User: The target is RaiA (YfiA), a bacterial protein that inhibits translation and stabilizes ribosomes in stationary phase.

Its sequence is: MKVEITGNNIDITPGIRERIEGKFKKLEAKRNLDIIGRHASVTKRANGKHKVEAYATIAGGKVVASAEQEDLFGAIREMYQKLERQLDKLQHKGEARRATHAQAPGVEEPEVELEEE

The starting minibinder, 79 residues long, is: QLSYRDYLRIFSNFISSPNPEEDLEEGLELIRRLQRAAAEAKAKAKTEEEREEAEEDERMLRKSLADYLAEKERRRRAS

Where does it sit?

Advisor: Its helix 1 lies near the target's D71, L72 and F73, while helix 3 runs past the target's P14 and G15 and a basic patch of R19, K23, K26, K30 and R77. All structures and outcomes here come from prediction rather than measurement.

User: The first candidate changes the binder's E to Y at position 21 and K to V at position 63. How does it fare?

Advisor: It is a far better predicted binder and becomes the best design so far. In the binder's loop, Y21 rests against target T13, where E21 has no steady partner. V63, like the lysine, meets target P14 and E18. Less charged, more hydrophobic side chains may suit this surface, though neither mutation can be credited alone. Both carry forward.

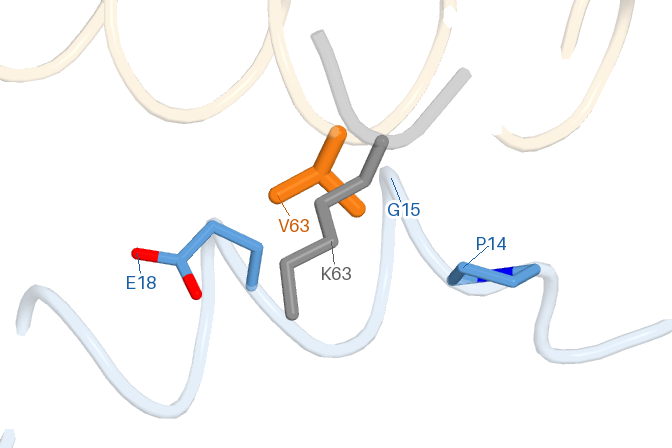
K to V at position 63, with the old side chain gray, the new one orange, and target P14, G15 and E18 blue. Dashes in these pictures mark polar contacts in a single prediction; some don't hold up in repeat predictions, and the text doesn't count them.

User: What about E to Q at position 53 with D to P at position 67?

Advisor: That gives a far poorer predicted binder. Q53 loses the salt bridge to target R77 and only grazes R19 and K23. P67 still meets target P14, but proline lacks a backbone amide hydrogen and may distort helix 3.

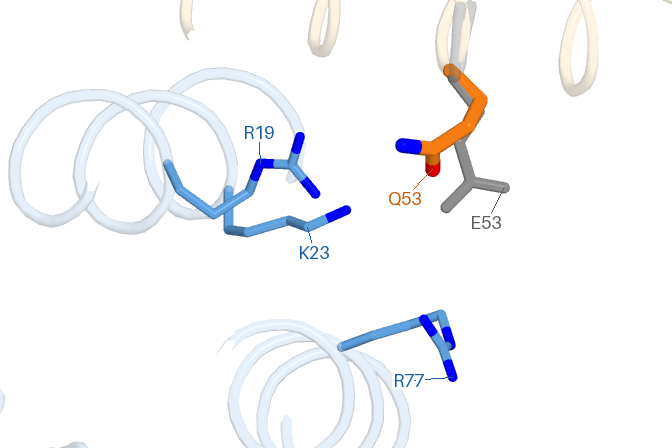
E to Q at position 53, with target R19, K23 and R77.

User: And S to G at position 16 with V to K at position 63?

Advisor: This candidate is a poorer predicted binder. G16 hydrogen-bonds through its backbone to target K44 and H50 but lacks serine's close fit against H50 and L72. K63 keeps valine's neighbours, while binder Y21 leaves target T13. Either mutation could be responsible.

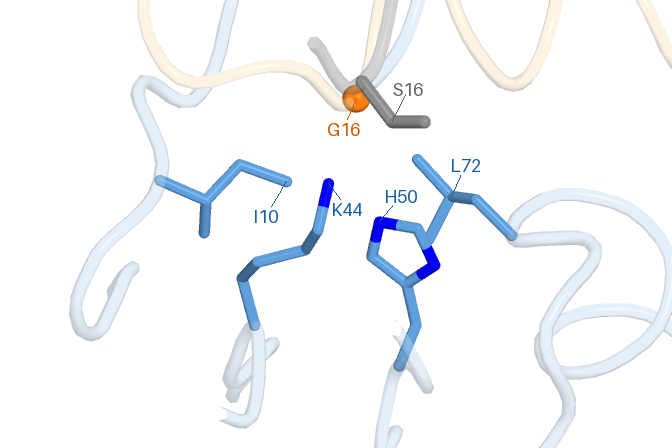
S to G at position 16, with target I10, K44, H50 and L72.

User: Y to N at position 21 and D to Q at position 57?

Advisor: The result is a far poorer predicted binder, with no reliable placement on the target. The mutations remove the ring that touches target T13 and the charge that pairs with R19, and either loss might matter.

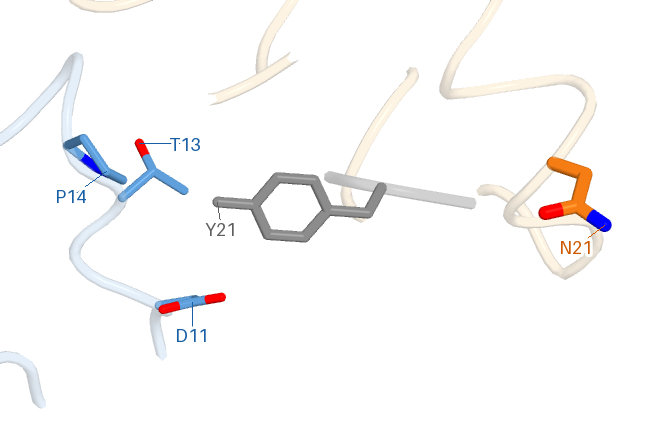
Y to N at position 21, overlaid on the earlier design's pose, with target D11, T13 and P14.

User: How about F to D at position 11 and M to W at position 60?

Advisor: They make a poorer predicted binder. W60 keeps methionine's contacts with target G15 and F73 and adds E18 and R19, but D11 loses phenylalanine's contact with F73. Giving up that aromatic pairing may outweigh anything tryptophan offers.

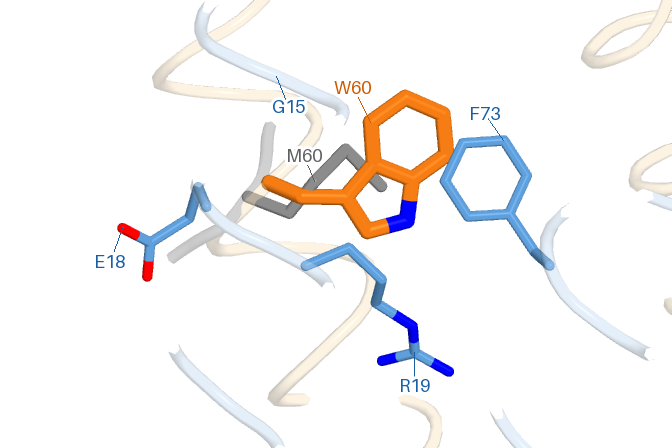
M to W at position 60, with target G15, E18, R19 and F73.

User: S to A at position 64 with D to P at position 67?

Advisor: It is a far poorer predicted binder. Position 64 only skims target G15 either way, while P67 draws away from target P14. Since alanine generally suits helices, proline is the likelier cause.

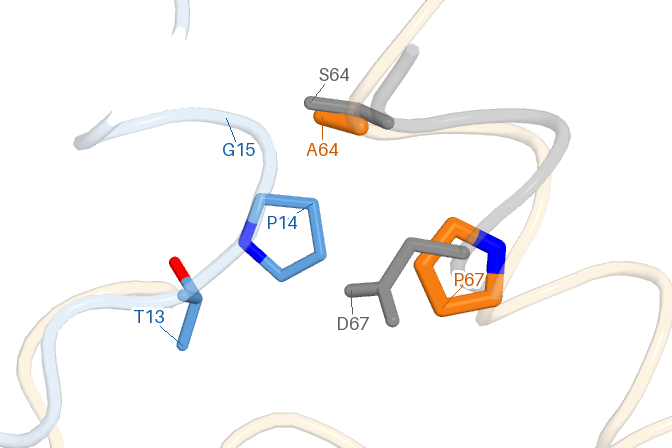
D to P at position 67 and S to A at position 64, with target T13, P14 and G15.

User: What do L to I at position 8 and E to L at position 52 do?

Advisor: They give a comparable predicted binder and are not kept. I8 has a looser contact with target F73, and L52 gives up the salt bridge to target K30. Neither interaction seems essential.

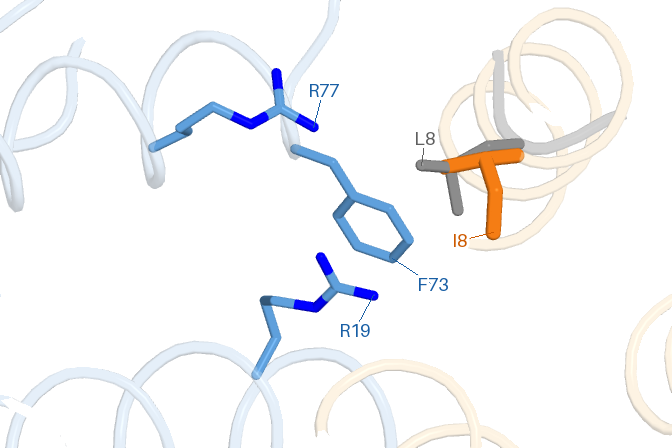
L to I at position 8, with target R19, F73 and R77.

User: D to E at position 57 with D to P at position 67?

Advisor: This one is a poorer predicted binder. E57 preserves the salt bridge to target R19, but P67 hardly reaches target P14, and binder S12 loses its hydrogen bonds to target D71 and F73. Proline again looks responsible, although it never appears alone.

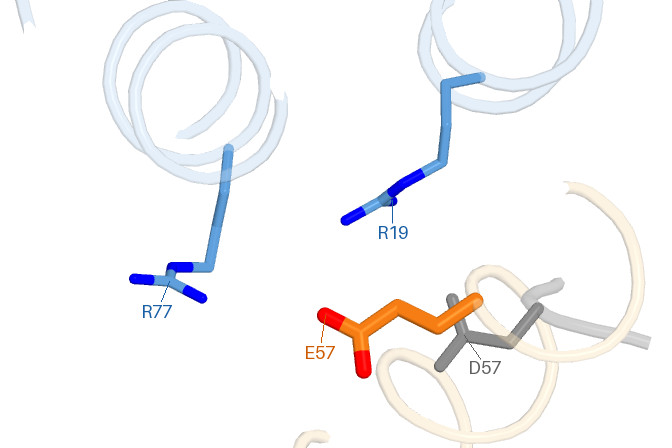
D to E at position 57, with target R19 and R77.

User: And P to L at position 20 with E to K at position 56?

Advisor: The pair yields a far poorer predicted binder, whose position is uncertain. Beforehand, P20 touches target T13 and E56 forms salt bridges with target K23 and K26. A lysine would probably repel those lysines, and losing proline may loosen the loop.

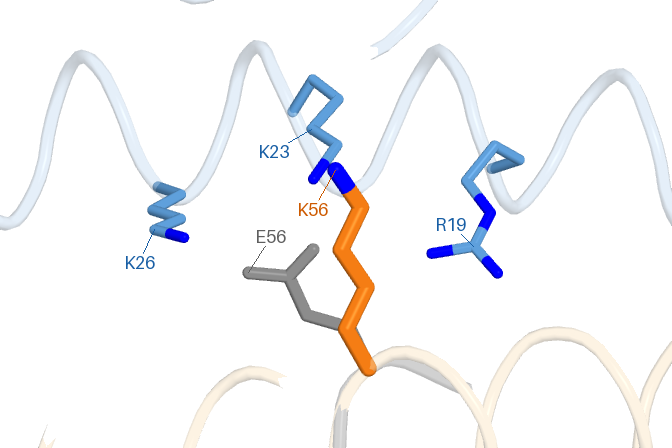
E to K at position 56, overlaid on the earlier design's pose, with target R19, K23 and K26.

User: N to Q at position 13 and E to D at position 56?

Advisor: This is a better predicted binder and becomes the best design so far, so both mutations carry forward. N13 only brushes target E70, whereas the longer Q13 hydrogen-bonds to the backbones of target G48 and E70. D56 keeps the salt bridges to target K23 and K26 and adds R19. Extra reach and fuller charge pairing could each contribute.

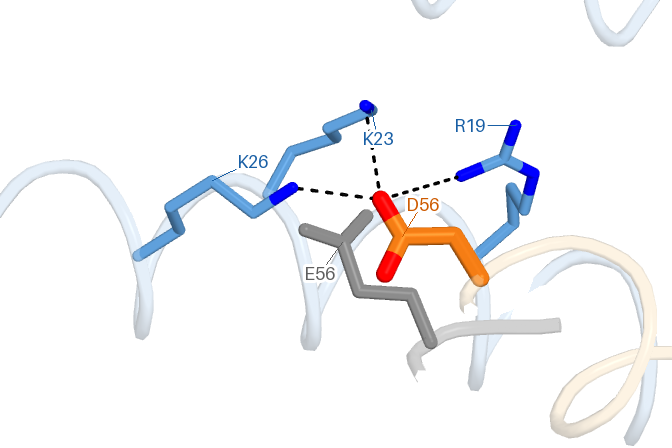
E to D at position 56, with target R19, K23 and K26.

User: What about E to Y at position 53 with M to K at position 60?

Advisor: That is a far poorer predicted binder, and it cannot be placed with confidence. The mutations remove an acid paired with target R19 and K23, and a methionine nestled against target G15, R19 and F73. Lysine plausibly fits badly between an arginine and an aromatic ring, but this candidate cannot separate the effects.

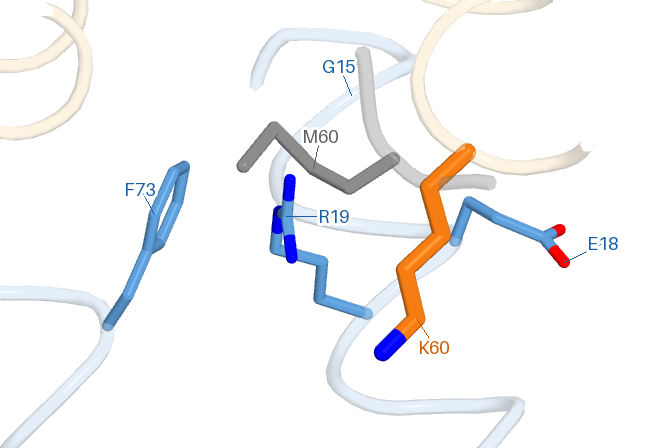
M to K at position 60, with target G15, E18, R19 and F73.

User: F to H at position 11 and S to F at position 16?

Advisor: Together they make a far poorer predicted binder. H11 loses hold of target F73. F16 lies against target I16 and F73, abandoning serine's hydrogen bonds to K44 and H50, and binder S12 parts from target L72. The bulky ring may displace helix 1.

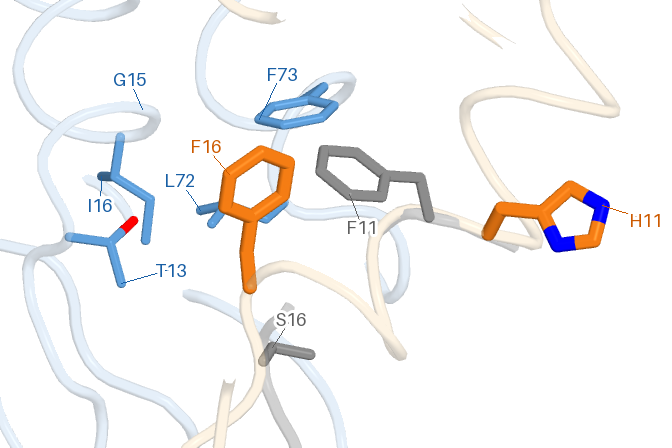
S to F at position 16 and F to H at position 11, with the old binder overlaid on the new pose beside target I16, L72 and F73.

User: How about E to Y at position 53 with D to E at position 56?

Advisor: It is a similar predicted binder and is not kept. Y53 loses the salt bridges to target R19 and K23, but stays against R77 and hydrogen-bonds to Q81. E56 still pairs with target K23 and K26. Tyrosine seems tolerable, which points to K60 as the problem in their earlier pairing.

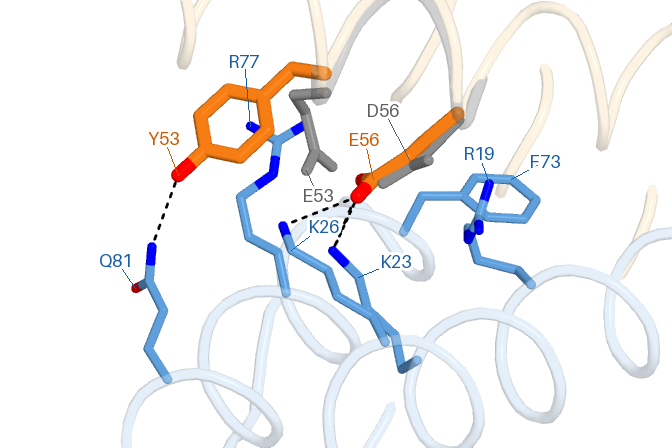
D to E at position 56 and E to Y at position 53, with target R19, K23, K26, R77 and Q81.

User: I to V at position 15 and E to D at position 53?

Advisor: The candidate is about as good a predicted binder, so the best design so far stands. The smaller V15 only grazes target T13 and I16, where isoleucine fits closely. D53 pairs with target R77 instead of R19 and K23, suggesting that the basic patch offers alternative partners.

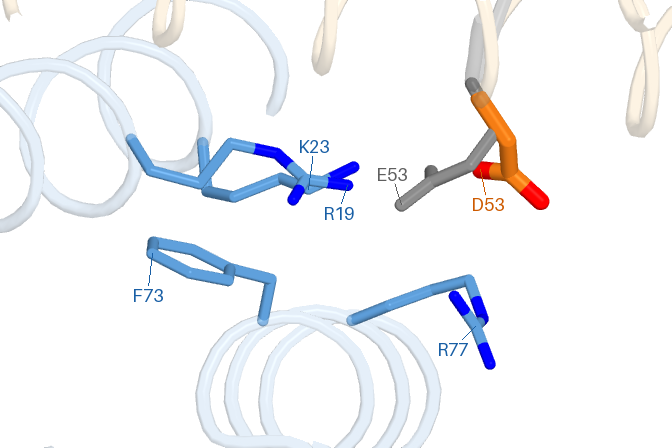
E to D at position 53, with target R19, K23, F73 and R77.

User: S to E at position 12 with M to F at position 60?

Advisor: A far poorer predicted binder results. E12 gains a salt bridge to target R19, but loses serine's hydrogen bond to the L72 backbone and brings negative charge near D71. F60 keeps target G15 and R19, yet both it and binder F11 lose target F73. Repulsion and crowding may both contribute.

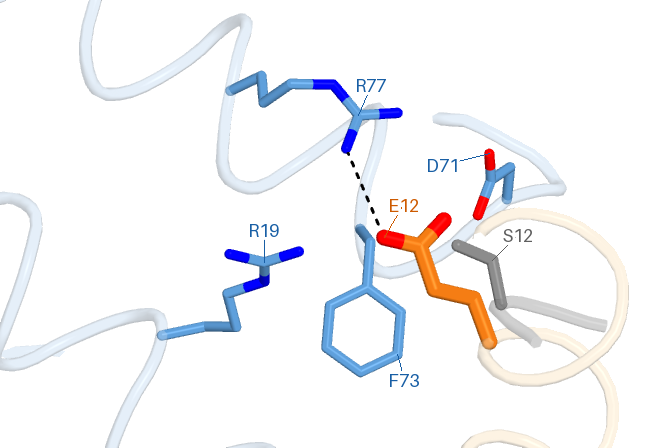
S to E at position 12, with the old binder overlaid on the new pose beside target R19, D71, F73 and R77.

User: And L to F at position 8 with E to Y at position 53?

Advisor: This is a roughly equivalent predicted binder and is not kept. F8 sits more firmly against target F73, and Y53 again trades its salt bridges for a hydrogen bond to target Q81. Losses elsewhere, including binder Q13's bond to target E70, may offset any gain.

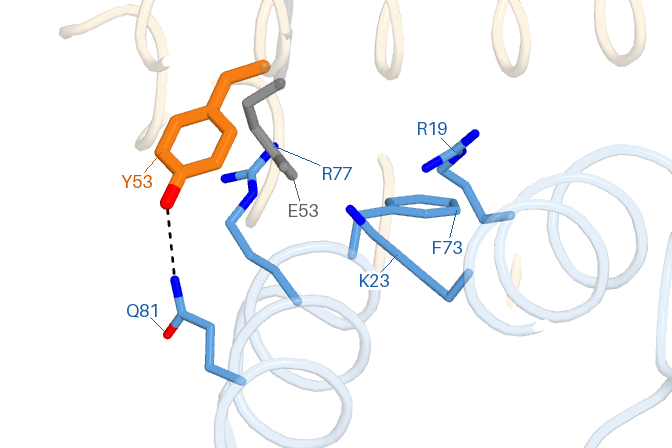
E to Y at position 53, with target R19, K23, F73, R77 and Q81.

User: Which design is best overall?

Advisor: The one carrying Q13, Y21, D56 and V63. It is a far better predicted binder than the start, with a confidently modelled interface.

Its sequence is: QLSYRDYLRIFSQFISSPNPYEDLEEGLELIRRLQRAAAEAKAKAKTEEEREEAEDDERMLRVSLADYLAEKERRRRAS

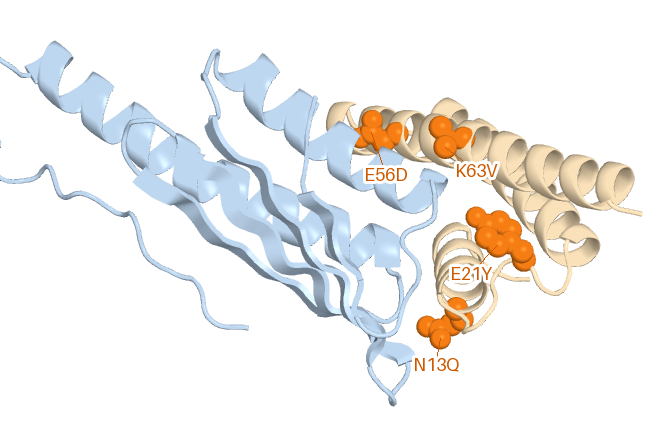
The final complex, with the target pale blue, the binder pale orange and side chains that differ from the start as orange spheres.

User: What does this target want from a binder?

Advisor: Mutations come in pairs here, so individual preferences are inferences. On binder helix 1, the predictions favor phenylalanine at 11 against target F73, small hydrogen-bonding serines at 12 and 16, and glutamine at 13 to reach the target's backbone. They also favor keeping P20 and Y21 in the loop, although the final contacts do not explain why.

On helix 3, they favor acids at 56 and 57 facing the basic patch, a flexible, hydrophobic methionine at 60 among target G15, R19 and F73, and valine at 63 beside target P14. Binder positions 8, 15, 52 and 53 tolerate some change.

The predictions argue against proline at 67, positive charge at 56 or 60, large rings at 16 or 60, glycine at 16, glutamate at 12 and polar replacements for F11.